The target is a bacterial DUF465 domain-containing protein, possibly represented here by just one domain. Its site is a largely helical surface on which small and aliphatic side chains lie among charged ones, and the binder is a nanobody (VHH).

Target sequence: MSIRYLAQELYQAERKVEHLEKELAALGTQPAAARVQLEADLLLAKKARQHYKALLDAKKSPPPWRTGFHS

Starting nanobody sequence: QVQLQESGGGLVQAGGSLRLSCAASGNTDDIILMGWYRQAPGKERELVAGILSNGRIFYADSVKGRFTISRDNAKNTVYLQMNSLKPEDTAVYYCAVEQAIIGGGFTAEDYWGQGTQVTVSS

Residues are numbered sequentially along each chain, not by an antibody convention. Initially, the nanobody's CDR1 and CDR2 loops cover target Val36, Glu39, Ala40 and Leu43, while CDR3 reaches toward His51 and Tyr52. All structures and binding effects described here, however plausible, are computed rather than measured. Each design is made from, and compared with, the best so far, termed the incumbent.

The first design, Leu52Phe, changes a CDR2 leucine that rests against target Val36, Glu39, Ala40 and Leu43. It would seem that this mutation leaves predicted affinity lower, and the starting design is kept. The variant cannot be placed on the target with confidence, so it is only an inference that a rigid ring fits this patch less comfortably than leucine.

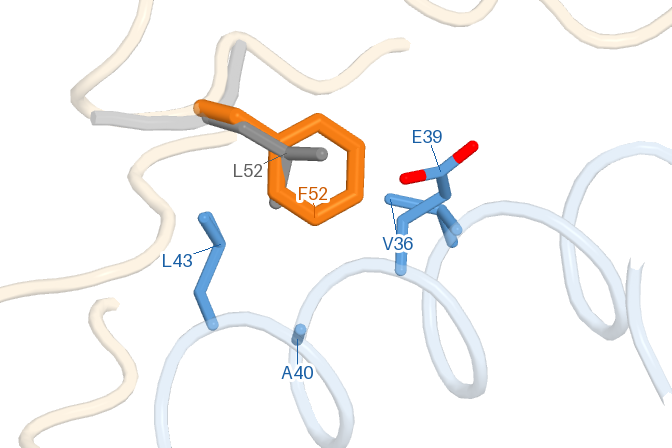
Leu52Phe is laid onto the earlier design's pose, with the old side chain gray, the new one orange, and target Val36, Glu39, Ala40 and Leu43 blue. Throughout, dashed lines are the polar contacts of just the one model drawn; the text counts only contacts that most of the models share.

Ala100Gln lengthens a CDR3 residue that only grazes target Leu44 and Lys47. The modelled interface is plausibly less stable afterward, and alanine stays. The glutamine packs against Leu44 and binder Glu98 gains a hydrogen bond to target Gln37, but binder Phe106 loses Leu44. A polar side chain may be a poor replacement for the ring as cover for this leucine.

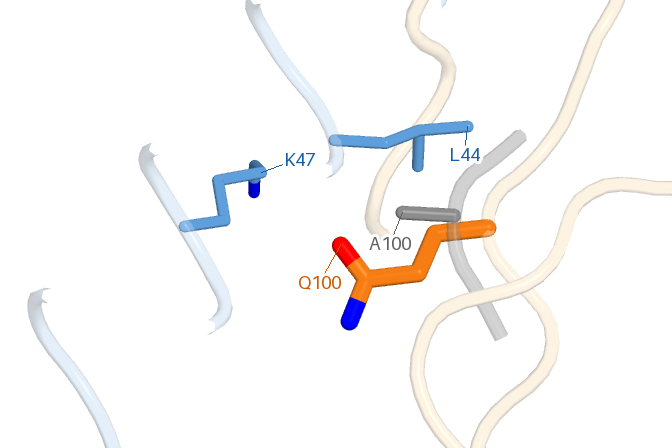
Ala100Gln is shown with target Leu44 and Lys47.

Asp30Asn/Ile32Phe/Phe58Tyr spans two loops. In CDR1, Asp30 forms a salt bridge with target Lys47 and Ile32 contacts Ala40, Leu43 and Leu44; in CDR2, Phe58 lies against target Arg35, Val36 and Glu39. With this variant, computed affinity falls far below the incumbent's, and the mutations are dropped. No reliable pose emerges. Crowding by a ring at position 32 is conceivable, but the three effects cannot be separated.

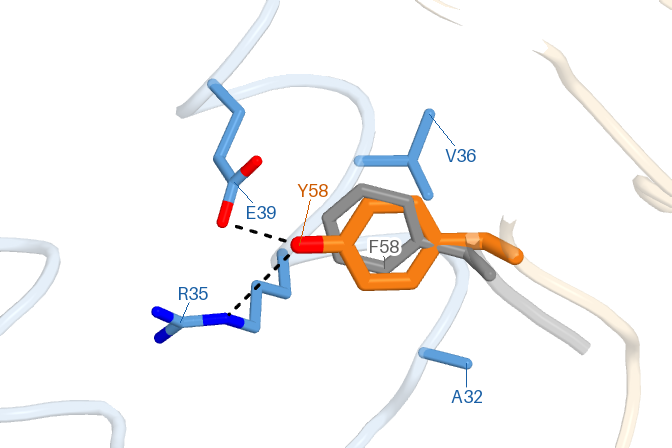
Phe58Tyr is shown with target Ala32, Arg35, Val36 and Glu39.

Leu52Pro/Asn54Leu/Phe58Trp alters CDR2, where Leu52 and Phe58 share target Val36 and Glu39, and Asn54 touches Leu43. The combination would seem to leave predicted affinity much lower, and it is discarded. The bound arrangement is too uncertain to interpret. Proline could distort the backbone and tryptophan could be too bulky, although neither is tested alone.

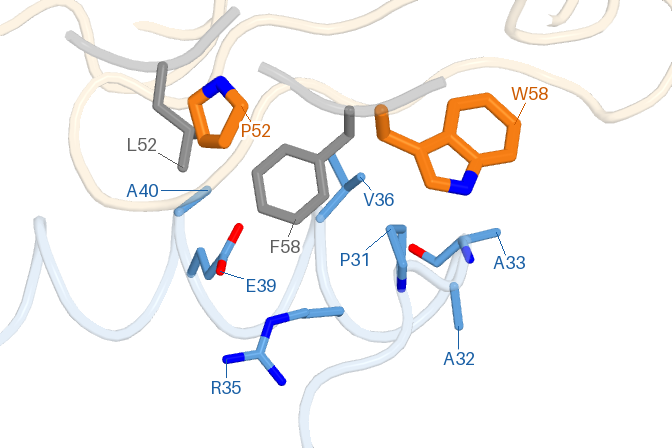
Phe58Trp and Leu52Pro are shown with target residues including Arg35, Val36, Glu39 and Ala40.

Asp30Glu extends the CDR1 acid that pairs with target Lys47. The modelled interface is plausibly as stable as before, so the incumbent stands. Glutamate makes the same salt bridge, suggesting that the flexible lysine accommodates either length.

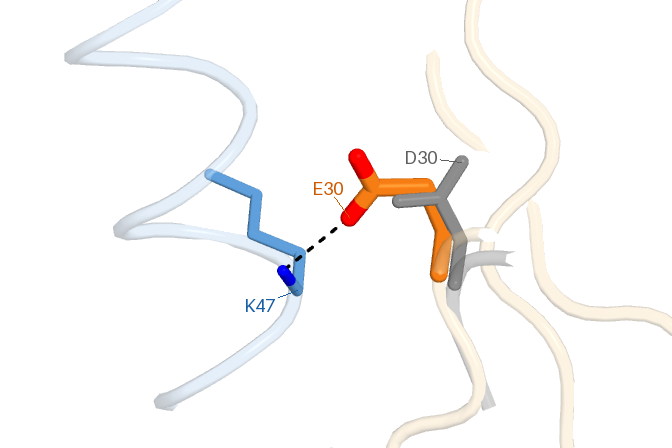
Asp30Glu is shown with target Lys47.

Glu98Arg reverses the charge of a CDR3 residue lying close to another acid, target Asp41. Predicted affinity increases, and this design becomes the incumbent. Arg98 forms a salt bridge with Asp41 and a hydrogen bond to target Gln37. Replacing repulsion with attraction probably outweighs the packing that binder Ile32 loses against target Leu43 and Leu44.

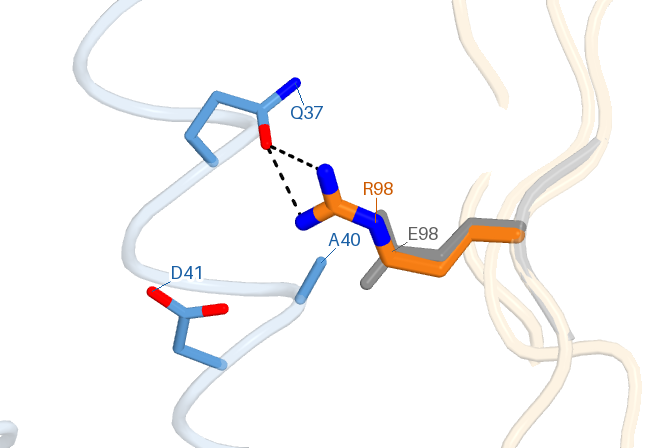
Glu98Arg is shown with target Gln37, Ala40 and Asp41.

Thr107Tyr enlarges a CDR3 residue in marginal contact with target Leu44. It would seem to leave computed affinity about where it was, and threonine is retained. Tyrosine also merely brushes Leu44, so its extra surface apparently goes unused.

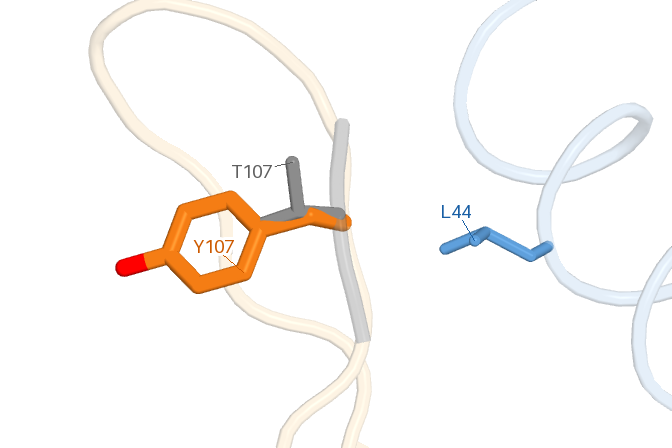
Thr107Tyr is shown with target Leu44.

Phe106Val removes a CDR3 ring that spreads across target Leu44, Lys47, Ala48, His51 and Tyr52. The predicted interface is plausibly more stable, and Val106 is carried forward with Arg98. Valine keeps Leu44, Ala48 and His51, and binder Ala108 now meets Leu44, although Arg98 loses its hydrogen bond to target Gln37. The contacts alone do not explain the gain; perhaps a compact side chain lets the loop settle more easily against the helix.

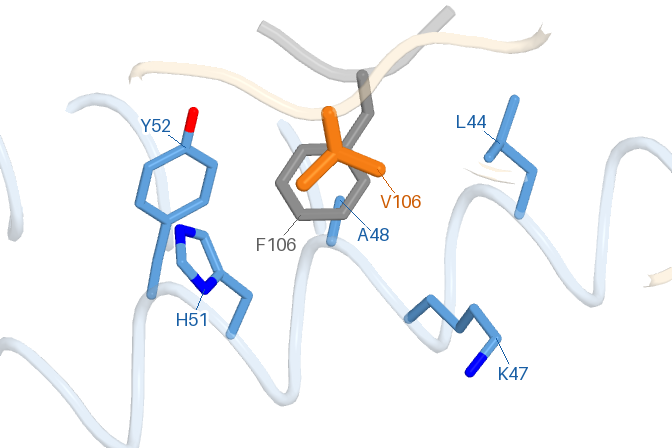
Phe106Val is shown with target Leu44, Lys47, Ala48, His51 and Tyr52.

Ala108Ser adds a hydroxyl to the CDR3 alanine now resting on target Leu44. Expected affinity roughly matches that of the incumbent, which is kept. Serine preserves the packing, and binder Tyr37 and Arg98 gain hydrogen bonds to target Gln37. Such bonds may do little more than replace those made with water.

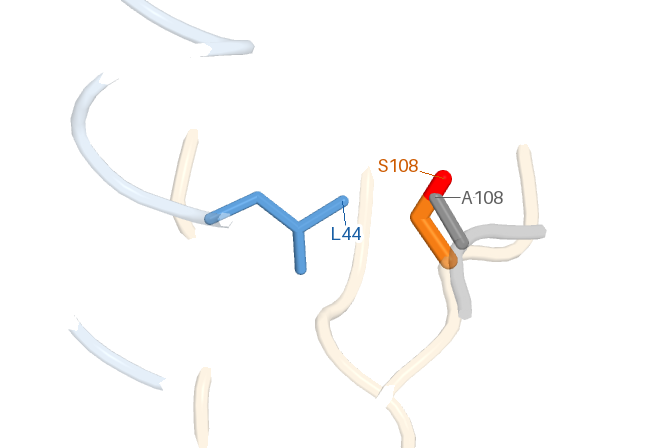
Ala108Ser is shown with target Leu44.

Leu33Arg/Leu52Phe/Arg98Gln involves all three loops: Leu33 touches target Val36, Leu52 covers the patch from Val36 to Leu43, and Arg98 pairs with Asp41. It would seem that these mutations leave predicted affinity far lower, and none is retained. Arg33 lies against target Ala40 and Phe52 keeps the leucine's partners, but Gln98 only skims Ala40 and the salt bridge is gone. Framework Leu47 also loses target Ala32 and Ala33. Both the lost pairing and a new charge on a nonpolar patch may contribute, as may Phe52, already unfavorable alone.

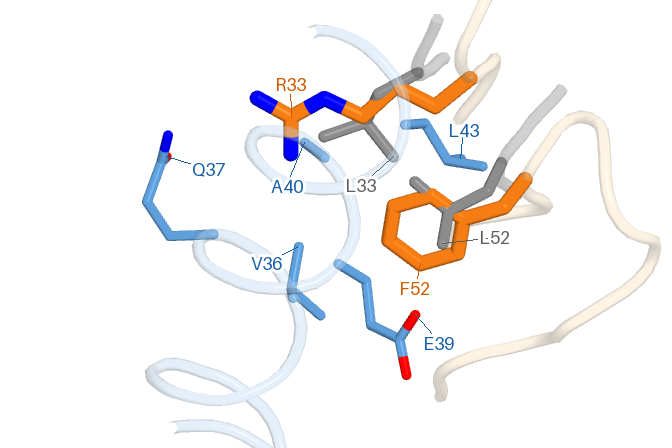
Leu52Phe and Leu33Arg are shown with target Val36, Gln37, Glu39, Ala40 and Leu43.

Asp30Asn neutralizes the CDR1 partner of target Lys47. The modelled interface is plausibly about as stable as before, and aspartate stays. Asparagine hydrogen-bonds to the lysine, while binder Arg98 regains its bond to target Gln37. A polar group thus appears sufficient at position 30, even without a charge.

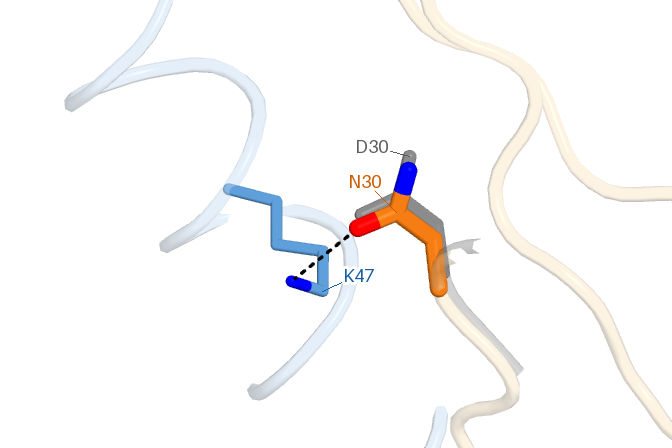
Asp30Asn is shown with target Lys47.

Arg98Tyr/Gly105Arg/Asp110Ser lies wholly in CDR3, where Arg98 pairs with target Asp41, Gly105 scarcely reaches Tyr52, and Asp110 has no persistent partner. Computed affinity rises above the incumbent's, and all three mutations are carried forward. Tyr98 packs against target Ala40 and hydrogen-bonds to Asp41, Arg105 forms a salt bridge with target Glu9, and Ser110 remains unengaged. Binder Val106 gives up target Leu44 for packing and a backbone hydrogen bond with Tyr52, while binder Ala100 loses target Lys47. The new salt bridge is an attractive explanation, but no design isolates it.

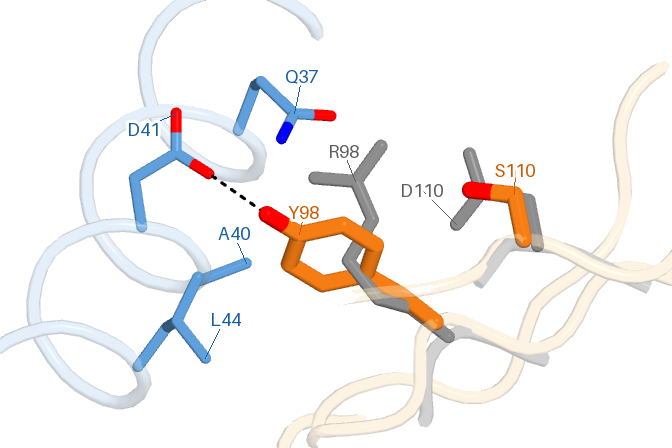
Arg98Tyr and Asp110Ser are shown with target Gln37, Ala40, Asp41 and Leu44.

Phe58Leu/Tyr98Arg/Ala108Ser replaces the ring over target Arg35, Val36 and Glu39, the tyrosine at Ala40 and Asp41, and the alanine on Leu44. Together they would seem to leave predicted affinity essentially unchanged, and the incumbent remains. Leu58 trades target Glu39 for Ala32, Ser108 keeps Leu44, and Arg98 contacts Gln37 and Ala40 while restoring the Asp41 salt bridge. Arginine and tyrosine both appear to suit position 98, although compensation among the mutations is possible.

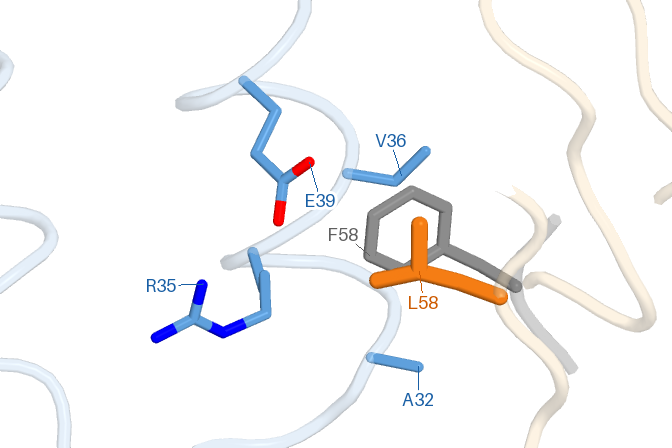
Phe58Leu is shown with target Ala32, Arg35, Val36 and Glu39.

Tyr98Glu/Val106Ile/Ser110Asp changes the CDR3 partner of target Ala40 and Asp41, the valine against Ala48, His51 and Tyr52, and a serine without lasting contact. The computed interface is plausibly much less stable, and the design is set aside. Ile106 keeps the valine's contacts and adds target Leu44, and Asp110 finds no steady partner, but Glu98 again places an acid beside Asp41. That repulsion is the likeliest cause, given the earlier single mutation at 98, though the other changes may contribute.

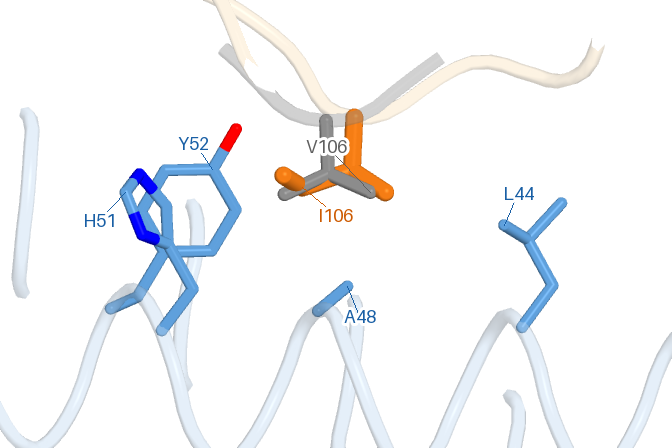
Val106Ile is shown with target Leu44, Ala48, His51 and Tyr52.

Phe58Leu, now alone, removes the CDR2 ring from target Arg35, Val36 and Glu39. Predicted affinity is about level with the incumbent's, and phenylalanine is kept. Leucine holds Arg35 and Val36 but not Glu39, while binder Leu52 and Ala100 pick up target Val36 and Lys47, respectively. An aromatic side chain seems dispensable here.

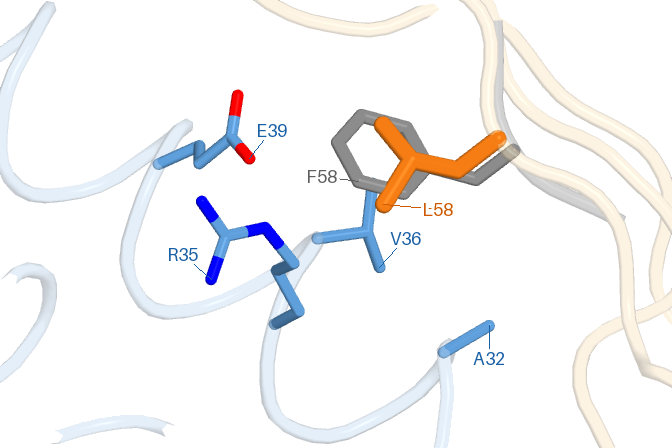
Phe58Leu is shown beside target Ala32, Arg35, Val36 and Glu39.

Phe58Ser/Gly104Ile/Glu109Lys changes the same ring and two CDR3 residues: Gly104, which lightly touches target Met1, His51, Tyr52 and Leu55, and Glu109, which makes no consistent contact. It would seem that modelled affinity stays about where it was, so the incumbent is unchanged. Ser58 retains only target Val36, which binder Leu52 also picks up; Ile104 makes glancing contacts, and Lys109 none that last. These positions are probably tolerant, unless opposing effects cancel.

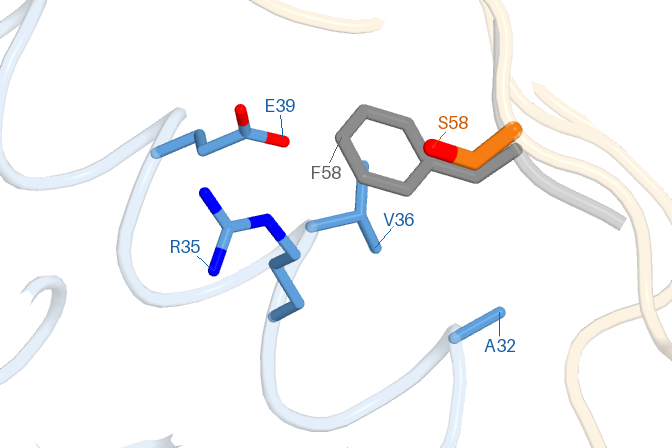
Phe58Ser is shown with target Ala32, Arg35, Val36 and Glu39.

The best design overall is therefore Glu98Tyr/Gly105Arg/Phe106Val/Asp110Ser relative to the starting nanobody. Its interface is modelled with confidence, and it is predicted to bind far better than the start.

Final nanobody sequence: QVQLQESGGGLVQAGGSLRLSCAASGNTDDIILMGWYRQAPGKERELVAGILSNGRIFYADSVKGRFTISRDNAKNTVYLQMNSLKPEDTAVYYCAVYQAIIGGRVTAESYWGQGTQVTVSS

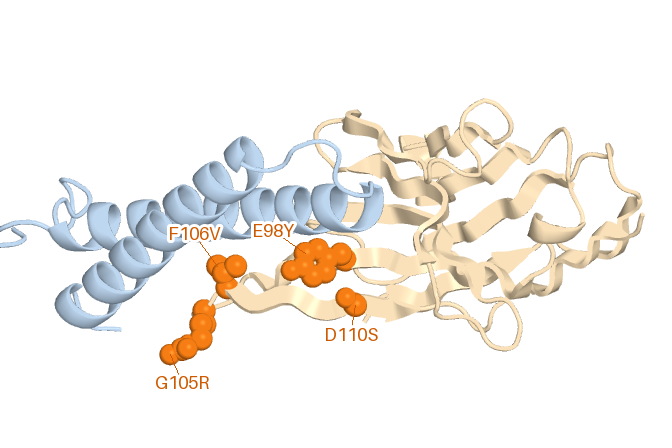
The final complex is shown with the target pale blue, the binder pale orange, and side chains that differ from the start as orange spheres.

The predictions favor a binder that covers the helical face of target Val36, Ala40, Leu43 and Leu44 with aliphatic side chains, here Ile32, Leu33, Leu52 and Ala108. Beside these, framework Leu47 rests on target Ala32 and Ala33, and binder Arg56 pairs with Glu39, though neither is varied. In CDR3, the favored residue at 98 complements target Asp41, as arginine does by charge and tyrosine by hydrogen bonding. Valine is preferred to phenylalanine at 106, against target Ala48 and His51. Arginine at 105 reaches target Glu9, but its benefit is supported only together with Tyr98 and Ser110.

Binder position 30 accepts aspartate, glutamate or asparagine opposite target Lys47, and the changes tried alone at 58, 107 and 108 make little computed difference. The predictions argue against an acid at 98, phenylalanine at 52 and glutamine at 100, and counsel caution with combined mutations that bring bulk, charge or proline into the nonpolar contacts of CDR1 and CDR2.